The binder covered a surface made of a helix, the loop leading into it and the edge of a neighboring sheet. This surface belonged to a JAB domain-containing protein from Bacillota, and the sequence shown may be just one of its domains. The binder was a nanobody, numbered here sequentially along its chain.

Target: MIIDIGNKKIKINNDTLIPIYDYRQIRPNDCEAGGMLIGSIIRNSNDIVIEDLTLPIKEDIRSRVKYVRSEKHNELLEQKWIESQYTKMYFGEWHTHPQNNPFPSSQDIINWMNLMKKSKTEAEILVFLIAGNSSFKVWIGDRKRKTIHQIYGGDYSEFKMVR

Starting nanobody: QVQLVESGGGSVQAGGSLRLSCAASGNVTSNMFLGWFRQGPGKEREGVASIYLKDDFMYYTDSVKGRFTISQDNAKNTIYLQMNSLKPEDTAMYFCAGREAGYRDINNPAYYPYWGRGTQVTVSS

Computed backbone of the complex, before any changes:
Amino acid sequence: MIIDIGNKKIKINNDTLIPIYDYRQIRPNDCEAGGMLIGSIIRNSNDIVIEDLTLPIKEDIRSRVKYVRSEKHNELLEQKWIESQYTKMYFGEWHTHPQNNPFPSSQDIINWMNLMKKSKTEAEILVFLIAGNSSFKVWIGDRKRKTIHQIYGGDYSEFKMVR
Amino acid sequence: QVQLVESGGGSVQAGGSLRLSCAASGNVTSNMFLGWFRQGPGKEREGVASIYLKDDFMYYTDSVKGRFTISQDNAKNTIYLQMNSLKPEDTAMYFCAGREAGYRDINNPAYYPYWGRGTQVTVSS
């Protein structure tokens, strides 16, 4: 998918998001899942491509309504950075909600804003994705302006699950 | 207990601007979001923008797409909504609302215990 945010485009490779579908909170006891969004900046346009992600690990804190990503995801990010010959970087977060059509909690907003404040990435914009049971939504965070904007909503037919 | 009082509504032509204010009083804490909802004729109440009072972090819904700016004056316990490039579709009753931070959806009006009485914005073509 390609999202136009005015001064640049954010491309999210649909195949990249396929694993998120399996982490949906379909059953009452399913816990929130999440991880990092990983990608690169296109040299000539400043466009962002989200092309990889990290998945839940045992060290994560997970409940029906809460996901806290372990710092051990930084080791996964480092491996992907090395394997890409130093081109892939952190661009944000994904996590799940048990609702069919997701919205962030106020605590999600605080957590995203803290990530924008404290992250050591050179990216000026971070990307946040919440996967609900029927649909998903995407936000961007502007690190300089301290703002978060919803930029996209879609359903899982876009994930190209079968060819 | 928190009380919220809106002001600044009125009528403008399309393309115009308005600035809404919301004065907060009572037990206002820094761990709160204050923000704006709107309700147009025959429509459900929808979130517009909110600000986290502690750190000035601002959240915007898709419906306003960079035309509106939320801000606060910490000394006056007041938030503002600067509305630019107004369209007839922005015609609505605008409500100031408040809540503490938590794990409930930020756009769901049911999770906001504190509301103002609203101020009308009318945008004519």
């Amino acid at each position: 998918m390609i999202i136009d945010i005015g001064n640049k485009k954010i491309k999210i490779n649909n195949d990249t998001l396929i694993p998120i579908y399996d982490y949906r909170q379909i059953r009452p006891n399913d816990c929130e899942a999440g991880g990092m969004l990983i990608g690169s900046i296109i040299r000539n346009s400043n466009d962002i491509v989200i092309e990889d992600l990290t998945l839940p690990i045992k060290e994560d804190i997970r409940s029906r309504v809460k996901y806290v990503r372990s710092e051990k995801h930084n080791e996964l990010l480092e491996q992907k950075w090395i394997e890409s010959q130093y081109t892939k970087m952190y661009f944000g977060e994904w996590h799940t909600h048990p609702q069919n059509n997701p919205f962030p909690s106020s605590q999600d907003i605080i957590n995203w804003m803290n990530l924008m404040k404290k992250s050591k990435t050179e990216a000026e914009i971070l990307v946040f994705l919440i996967a609900g049971n029927s649909s998903f939504k995407v936000w961007i965070g502007d690190r300089k302006r301290k703002t978060i904007h919803q930029i996209y909503g879609g359903d899982y037919s876009e994930f190209k699950m079968v060819r | 207990q928190v009380q919220l009082v809106e002001s600044g509504g009125g009528s403008v032509q399309a393309g115009g601007s308005l600035r809404l204010s919301c004065a907060a009083s009572g037990n206002v804490t820094s761990n709160m979001f204050l923000g704006w909802f709107r309700q147009g004729p025959g429509k459900e109440r929808e979130g517009v923008a909110s600000i986290y009072l502690k750190d000035d972090f601002m959240y915007y819904t898709d419906s306003v797409k960079g035309r509106f700016t939320i801000s606060q004056d910490n000394a006056k316990n007041t938030i503002y909504l600067q509305m630019n490039s107004l369209k007839p579709e922005d015609t609505a009753m605008y409500f100031c609302a408040g809540r503490e931070a938590g794990y409930r959806d930020i756009n769901n009006p049911a999770y906001y215990p504190y509301w103002g009485r609203g101020t009308q914005v009318t945008v004519s073509s």

All structures and shifts in binding came from computation on predicted interfaces, and none was measured. Each mutant was made from, and compared with, the working design, meaning the best one so far. Changes always refer to the binder.

## Phe33Thr/Ile106Thr

Phe33 in CDR1 rested on target Ser106, Ile109 and Ile110. Ile106 in CDR3 touched target Pro104 and Ser106, with a backbone hydrogen bond to the proline. Replacing both with threonine was likely a major setback.

The mutant could not be placed reliably on the target. Lost hydrophobic surface was a plausible cause, though neither change was tested alone.

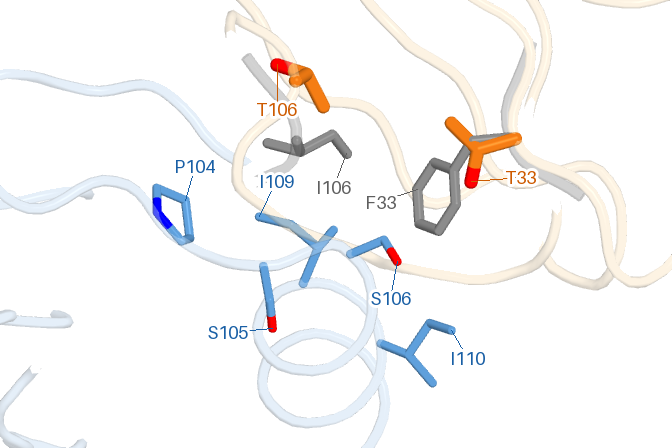
Phe33Thr/Ile106Thr laid onto the earlier pose near target Pro104, Ile109 and Ile110, with old side chains gray, new ones orange and target residues blue. Each close-up shows one of several predicted models, with close polar atoms joined by dashes; the description keeps to bonds found in a majority of the models.

## Phe57Val/Asp105Ser

Phe57 in CDR2 lay against target Met113 and Lys146, and Asp105 in CDR3 against target Phe103. After these changes, the binder was predicted to bind much more tightly, and this became the working design.

Val57 met target Ile109, Met113 and Ile148, while the new serine only grazed the target loop. Binder Asp55 gained a backbone hydrogen bond to target Lys146, and binder Tyr60 lost contact with target His149. Valine may have fitted better between helix and strand, but removing the aspartate could also have helped.

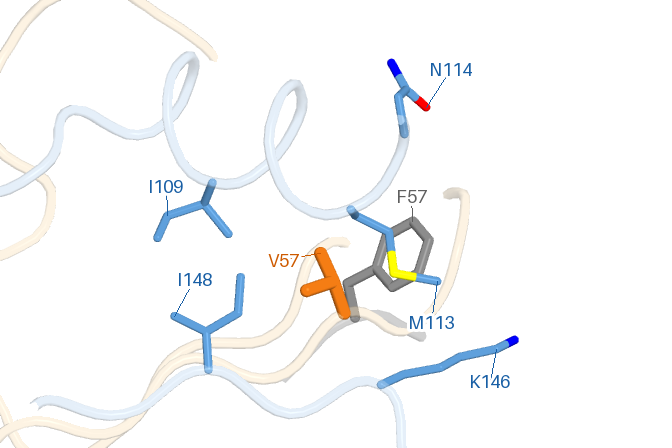
Phe57Val among target Ile109, Met113, Lys146 and Ile148.

## Asp55Lys

Asp55 in CDR2 formed a salt bridge with target Lys117 and a backbone hydrogen bond to target Lys146. Taken alone, Asp55Lys was expected to bind far less tightly than the working design.

The lysine touched target Met113 but brought its positive charge close to target Lys117, probably turning attraction into repulsion. Binder Val57 also lost contact with target Ile109.

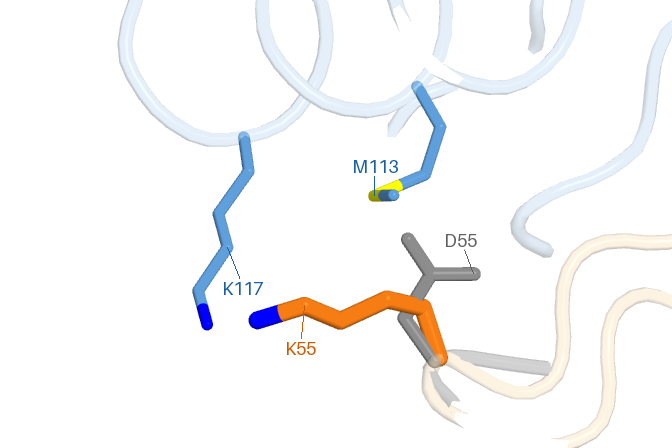
Asp55Lys beside target Met113 and Lys117.

## Ala101Pro

Ala101 in CDR3 only brushed target Ser106 and Ile110. Ala101Pro was likely an improvement, and it was carried forward.

The proline settled against target Ile110, and binder Arg99 gained a hydrogen bond to target Ser106. Proline adds nonpolar surface and restricts the backbone, so it may have both filled space and steadied the loop.

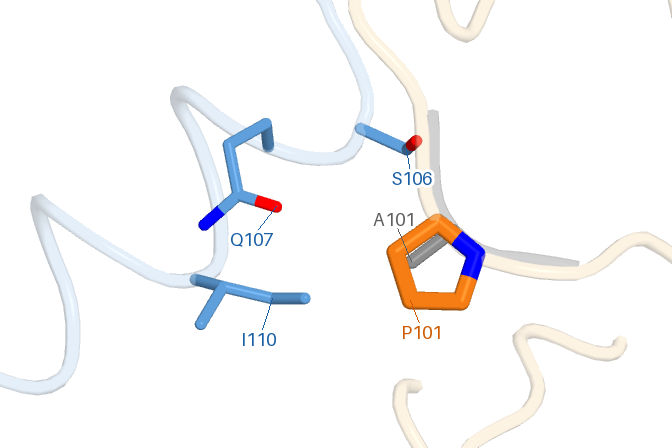
Ala101Pro near target Ser106, Gln107 and Ile110.

## Tyr59Ile/Tyr103Thr

Tyr59 in CDR2 sat among target Pro104, Ile109 and Ile148 and hydrogen-bonded to target Trp139. Tyr103 in CDR3 leaned on target Lys66 and Gln107. After both changes, predicted binding was much looser.

Ile59 kept only target Ile109, and Thr103 scarcely reached target Ser105. Binder Ile106 gained target Phe103, but binder Val57 lost target Ile109 and binder Arg99 lost its hydrogen bond. Isoleucine lacks tyrosine's reach and hydroxyl, which plausibly contributed.

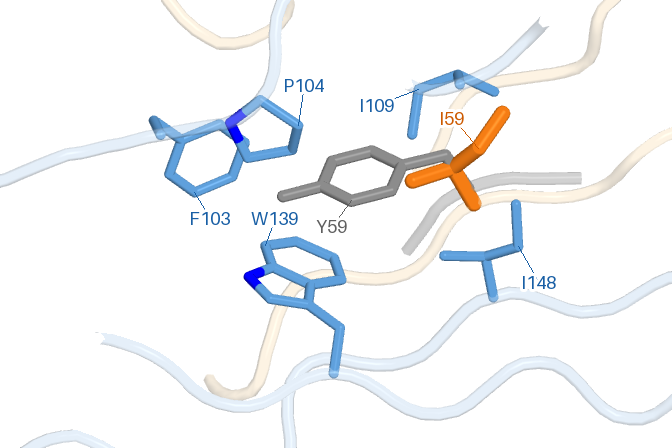
Tyr59Ile among target Pro104, Ile109, Trp139 and Ile148.

## Tyr52Glu/Val57Ile

Tyr52 in CDR2 covered target Ile110, while Val57 touched target Ile109, Met113 and Ile148. This mutant was expected to bind far less tightly than the working design.

No dependable arrangement of the complex emerged. A charge beside a hydrophobic side chain, crowding at position 57, or both could have been responsible.

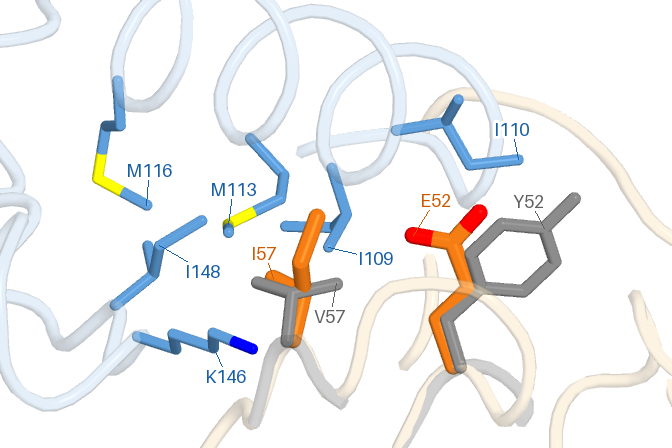
Tyr52Glu/Val57Ile overlaid on the earlier pose near target Ile109, Ile110, Met113 and Ile148.

## Ser105Gly

Binder Ser105 made only glancing contact with target Phe103, Pro104 and Ser105. Ser105Gly was likely a wash, so serine stayed.

Glycine also skimmed the loop. Binder Tyr59 gained packing against target Trp139, while binder Asn107 lost target Phe103. The serine side chain apparently contributed little.

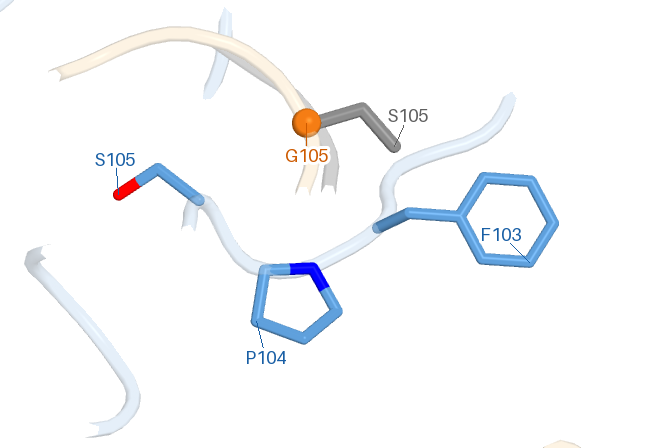
Binder Ser105Gly beside target Phe103, Pro104 and Ser105.

## Arg99Asn

Arg99 in CDR3 hydrogen-bonded to target Ser106. After Arg99Asn, the binder was predicted to bind as before, and the change was not kept.

Asparagine made no lasting target contact, suggesting that the bond was dispensable. Polar groups can often bond to water about as well as to a partner.

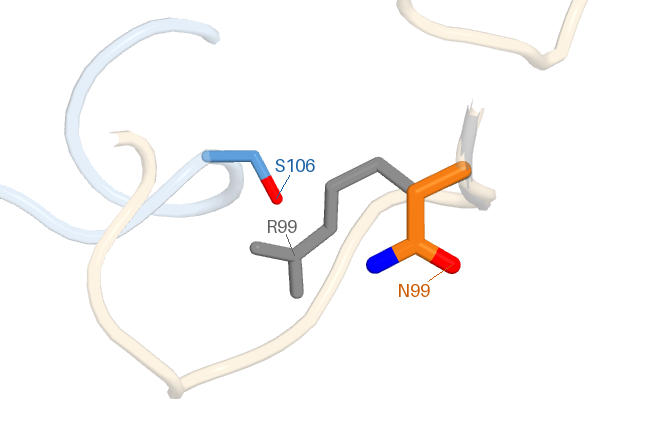
Arg99Asn near target Ser106.

## Asp55Glu/Met58Lys

In the working design's model, Asp55 now rested on target Met113. Met58 in CDR2 touched target Lys146 and Thr147 and paired its backbone with target Lys146 and Ile148. The mutant was expected to bind about as tightly as the working design and was set aside.

Glu55 kept target Met113, adding a salt bridge to target Lys117 and a backbone hydrogen bond to target Lys146. Lys58 preserved the pairing and bonded to the backbone of target Arg145. Retaining the charge at 55 and the backbone bonds at 58 may have been what mattered.

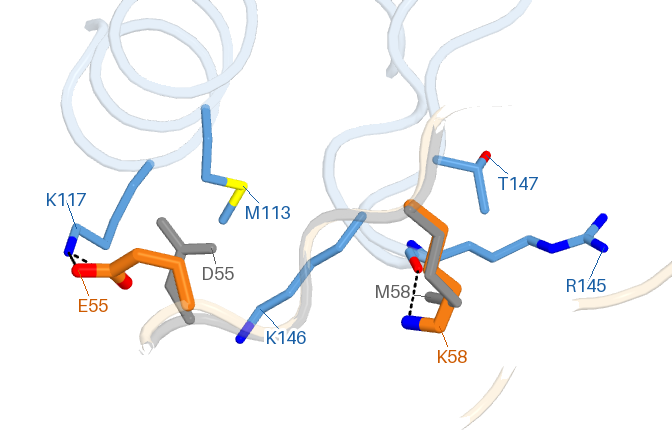
Asp55Glu/Met58Lys near target Met113, Lys117, Arg145, Lys146 and Thr147.

## Phe33Arg/Tyr103Ser

Phe33 lay over target Ser106, Ile109 and Ile110, and Tyr103 against target Lys66 and Gln107. The pair of changes was likely a severe setback.

The binder's position became uncertain. Charged arginine would be a poor partner for two isoleucines, although its effect was not isolated.

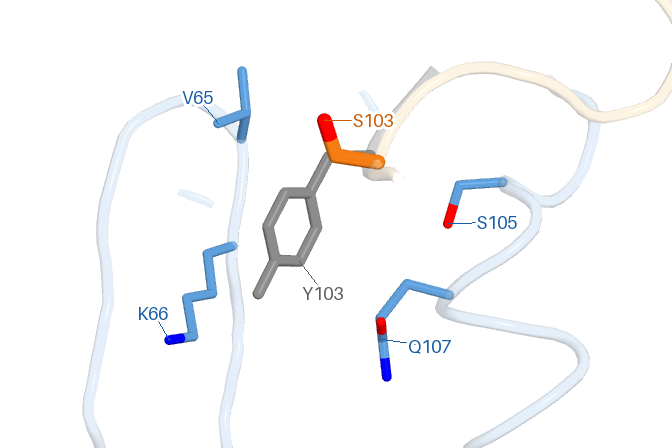
Tyr103Ser superimposed on the earlier pose near target Val65, Lys66 and Gln107.

## Tyr52Asn/Asn107Arg

Tyr52 touched target Ile110, and Asn107 in CDR3 touched target Phe103. After these changes, the binder was predicted to bind far more loosely.

There was no trustworthy pose to inspect. Small, polar asparagine may have left target Ile110 uncovered, and arginine may have added unwelcome bulk or charge.

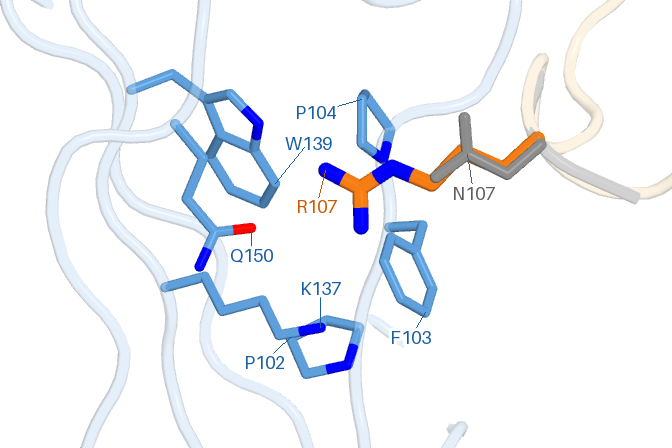
Asn107Arg laid onto the earlier pose near target Phe103, Lys137 and Trp139.

## Tyr52Phe

This change removed only the hydroxyl from the ring covering target Ile110. Taken alone, Tyr52Phe was expected to bind less tightly than the working design.

Phenylalanine still touched target Ile110, so the contacts did not explain the apparent value of the hydroxyl.

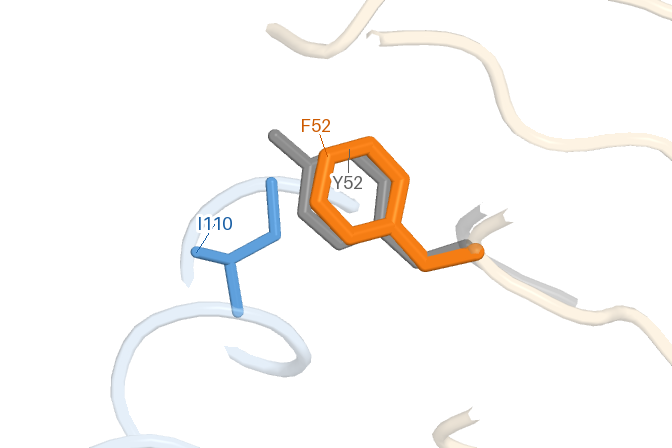
Tyr52Phe against target Ile110.

## Tyr52Asn/Gly102Leu

Tyr52 rested on target Ile110, while the backbone of Gly102 in CDR3 hydrogen-bonded to target Ser106 and Gln107. Changing both was likely a large setback.

The complex could not be modelled with confidence. Besides losing the tyrosine ring, the binder may have lacked room for leucine so near the helix.

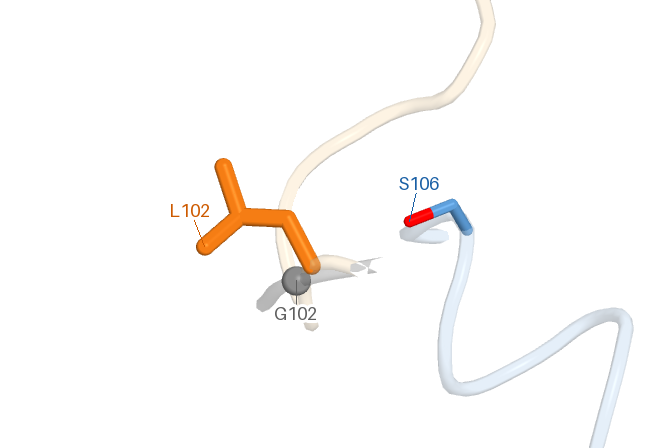
Gly102Leu overlaid on the earlier pose beside target Ser106.

## Tyr103Asp/Asn107Glu

Tyr103 contacted target Lys66 and Gln107, and Asn107 contacted target Phe103. After these changes, predicted binding was tighter, and both entered the working design.

Asp103 only grazed target Val65 and Ser105, while Glu107 stayed on target Phe103. Binder Tyr59 gained packing against target Trp139, as did binder Ile106 against target Ile109. The loop may have seated better, or the acids may have suited nearby target lysines. Neither change could be credited separately.

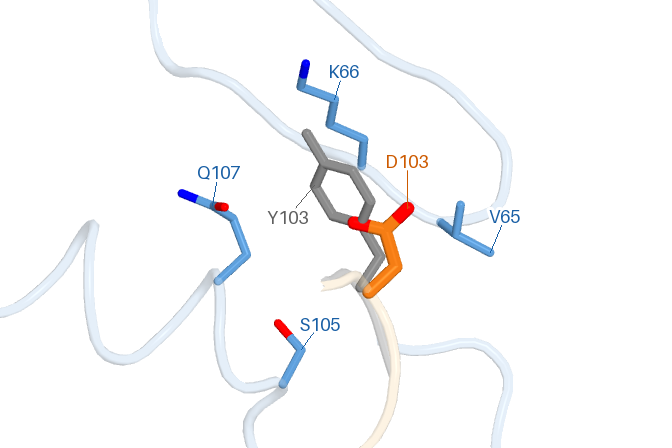
Tyr103Asp near target Val65, Lys66, Ser105 and Gln107.

## Tyr52Met/Ser105Tyr

Tyr52 covered target Ile110, and binder Ser105 skimmed target Phe103, Pro104 and Ser105. This mutant was expected to bind less tightly than the working design.

Met52 kept target Ile110 and Tyr105 reached target His97, Gln99 and Phe103, but binder Ile106 lost target Ile109. Flexible methionine may have replaced the ring poorly, or the new tyrosine may have shifted CDR3.

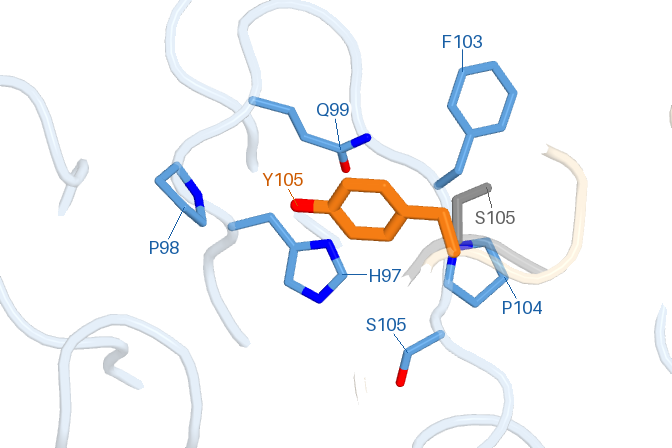
Ser105Tyr near target His97, Gln99 and Phe103.

## Gly102Ser

Gly102 bonded through its backbone to target Ser106 and Gln107. Gly102Ser likely made little difference, and glycine was retained.

Both bonds survived, although binder Ile106 lost target Ile109. A small side chain seemed tolerable because the backbone did the work.

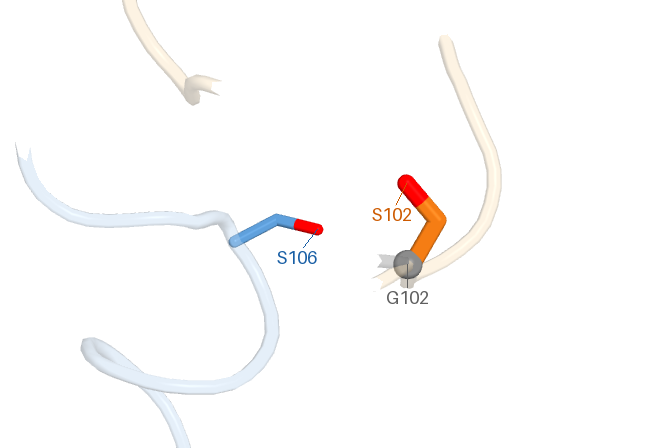
Gly102Ser beside target Ser106.

## Arg104Ser/Ser105Ile

Arg104 in CDR3 shared a backbone hydrogen bond with target Ser106, while binder Ser105 lightly touched the target loop. After both changes, the binder was predicted to bind as before, so neither was adopted.

Ser104 kept the backbone bond, which probably made arginine replaceable. Ile105 met target Phe103, while binder Tyr59 lost its packing against target Trp139.

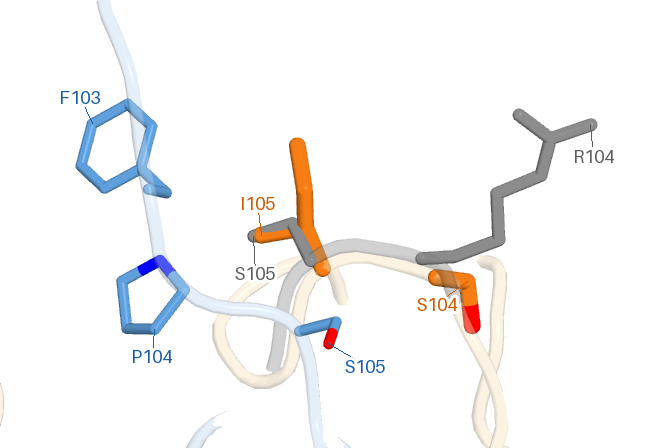
Arg104Ser/Ser105Ile beside target Phe103, Pro104 and Ser105.

## The resulting design and its lessons

The best design combined Phe57Val/Ala101Pro/Tyr103Asp/Asp105Ser/Asn107Glu. Its interface was modelled with confidence, and its predicted binding was far better than at the start.

Final nanobody: QVQLVESGGGSVQAGGSLRLSCAASGNVTSNMFLGWFRQGPGKEREGVASIYLKDDVMYYTDSVKGRFTISQDNAKNTIYLQMNSLKPEDTAMYFCAGREPGDRSIENPAYYPYWGRGTQVTVSS

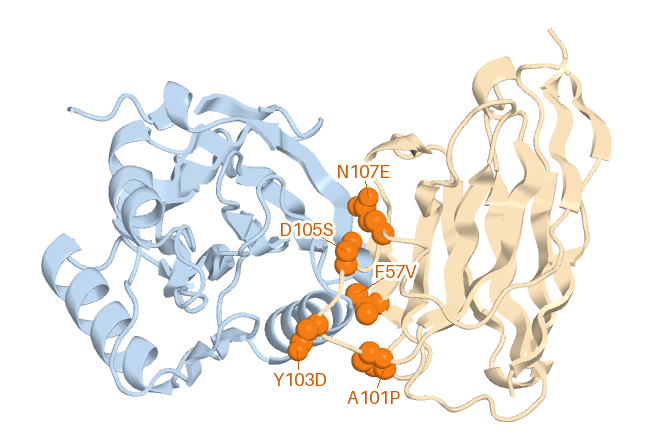
The final complex, with the target pale blue, the binder pale orange and side chains that differ from the start as orange spheres.

The predictions favored hydrophobic cover for target Ile109, Ile110, Met113 and Ile148, supplied by binder Phe33, Tyr52, Val57, Tyr59 and Pro101, with Tyr59 also hydrogen-bonding to target Trp139. Single changes supported tyrosine at 52 and proline at 101, whereas evidence for the others came from pairs.

Backbone hydrogen bonds flanked this core, joining binder 58 and 60 to the target strand, and binder 102, 104 and 106 to the target loop and helix start. Side chains at binder 58, 99, 104 and 105 appeared more open to change. The predictions favored an acid at 55 facing target Lys117, a small residue at 102, isoleucine at 106 and acids together at 103 and 107. They disfavored a positive charge at 55 and combinations that removed the aromatic ring at 33, 52 or 59.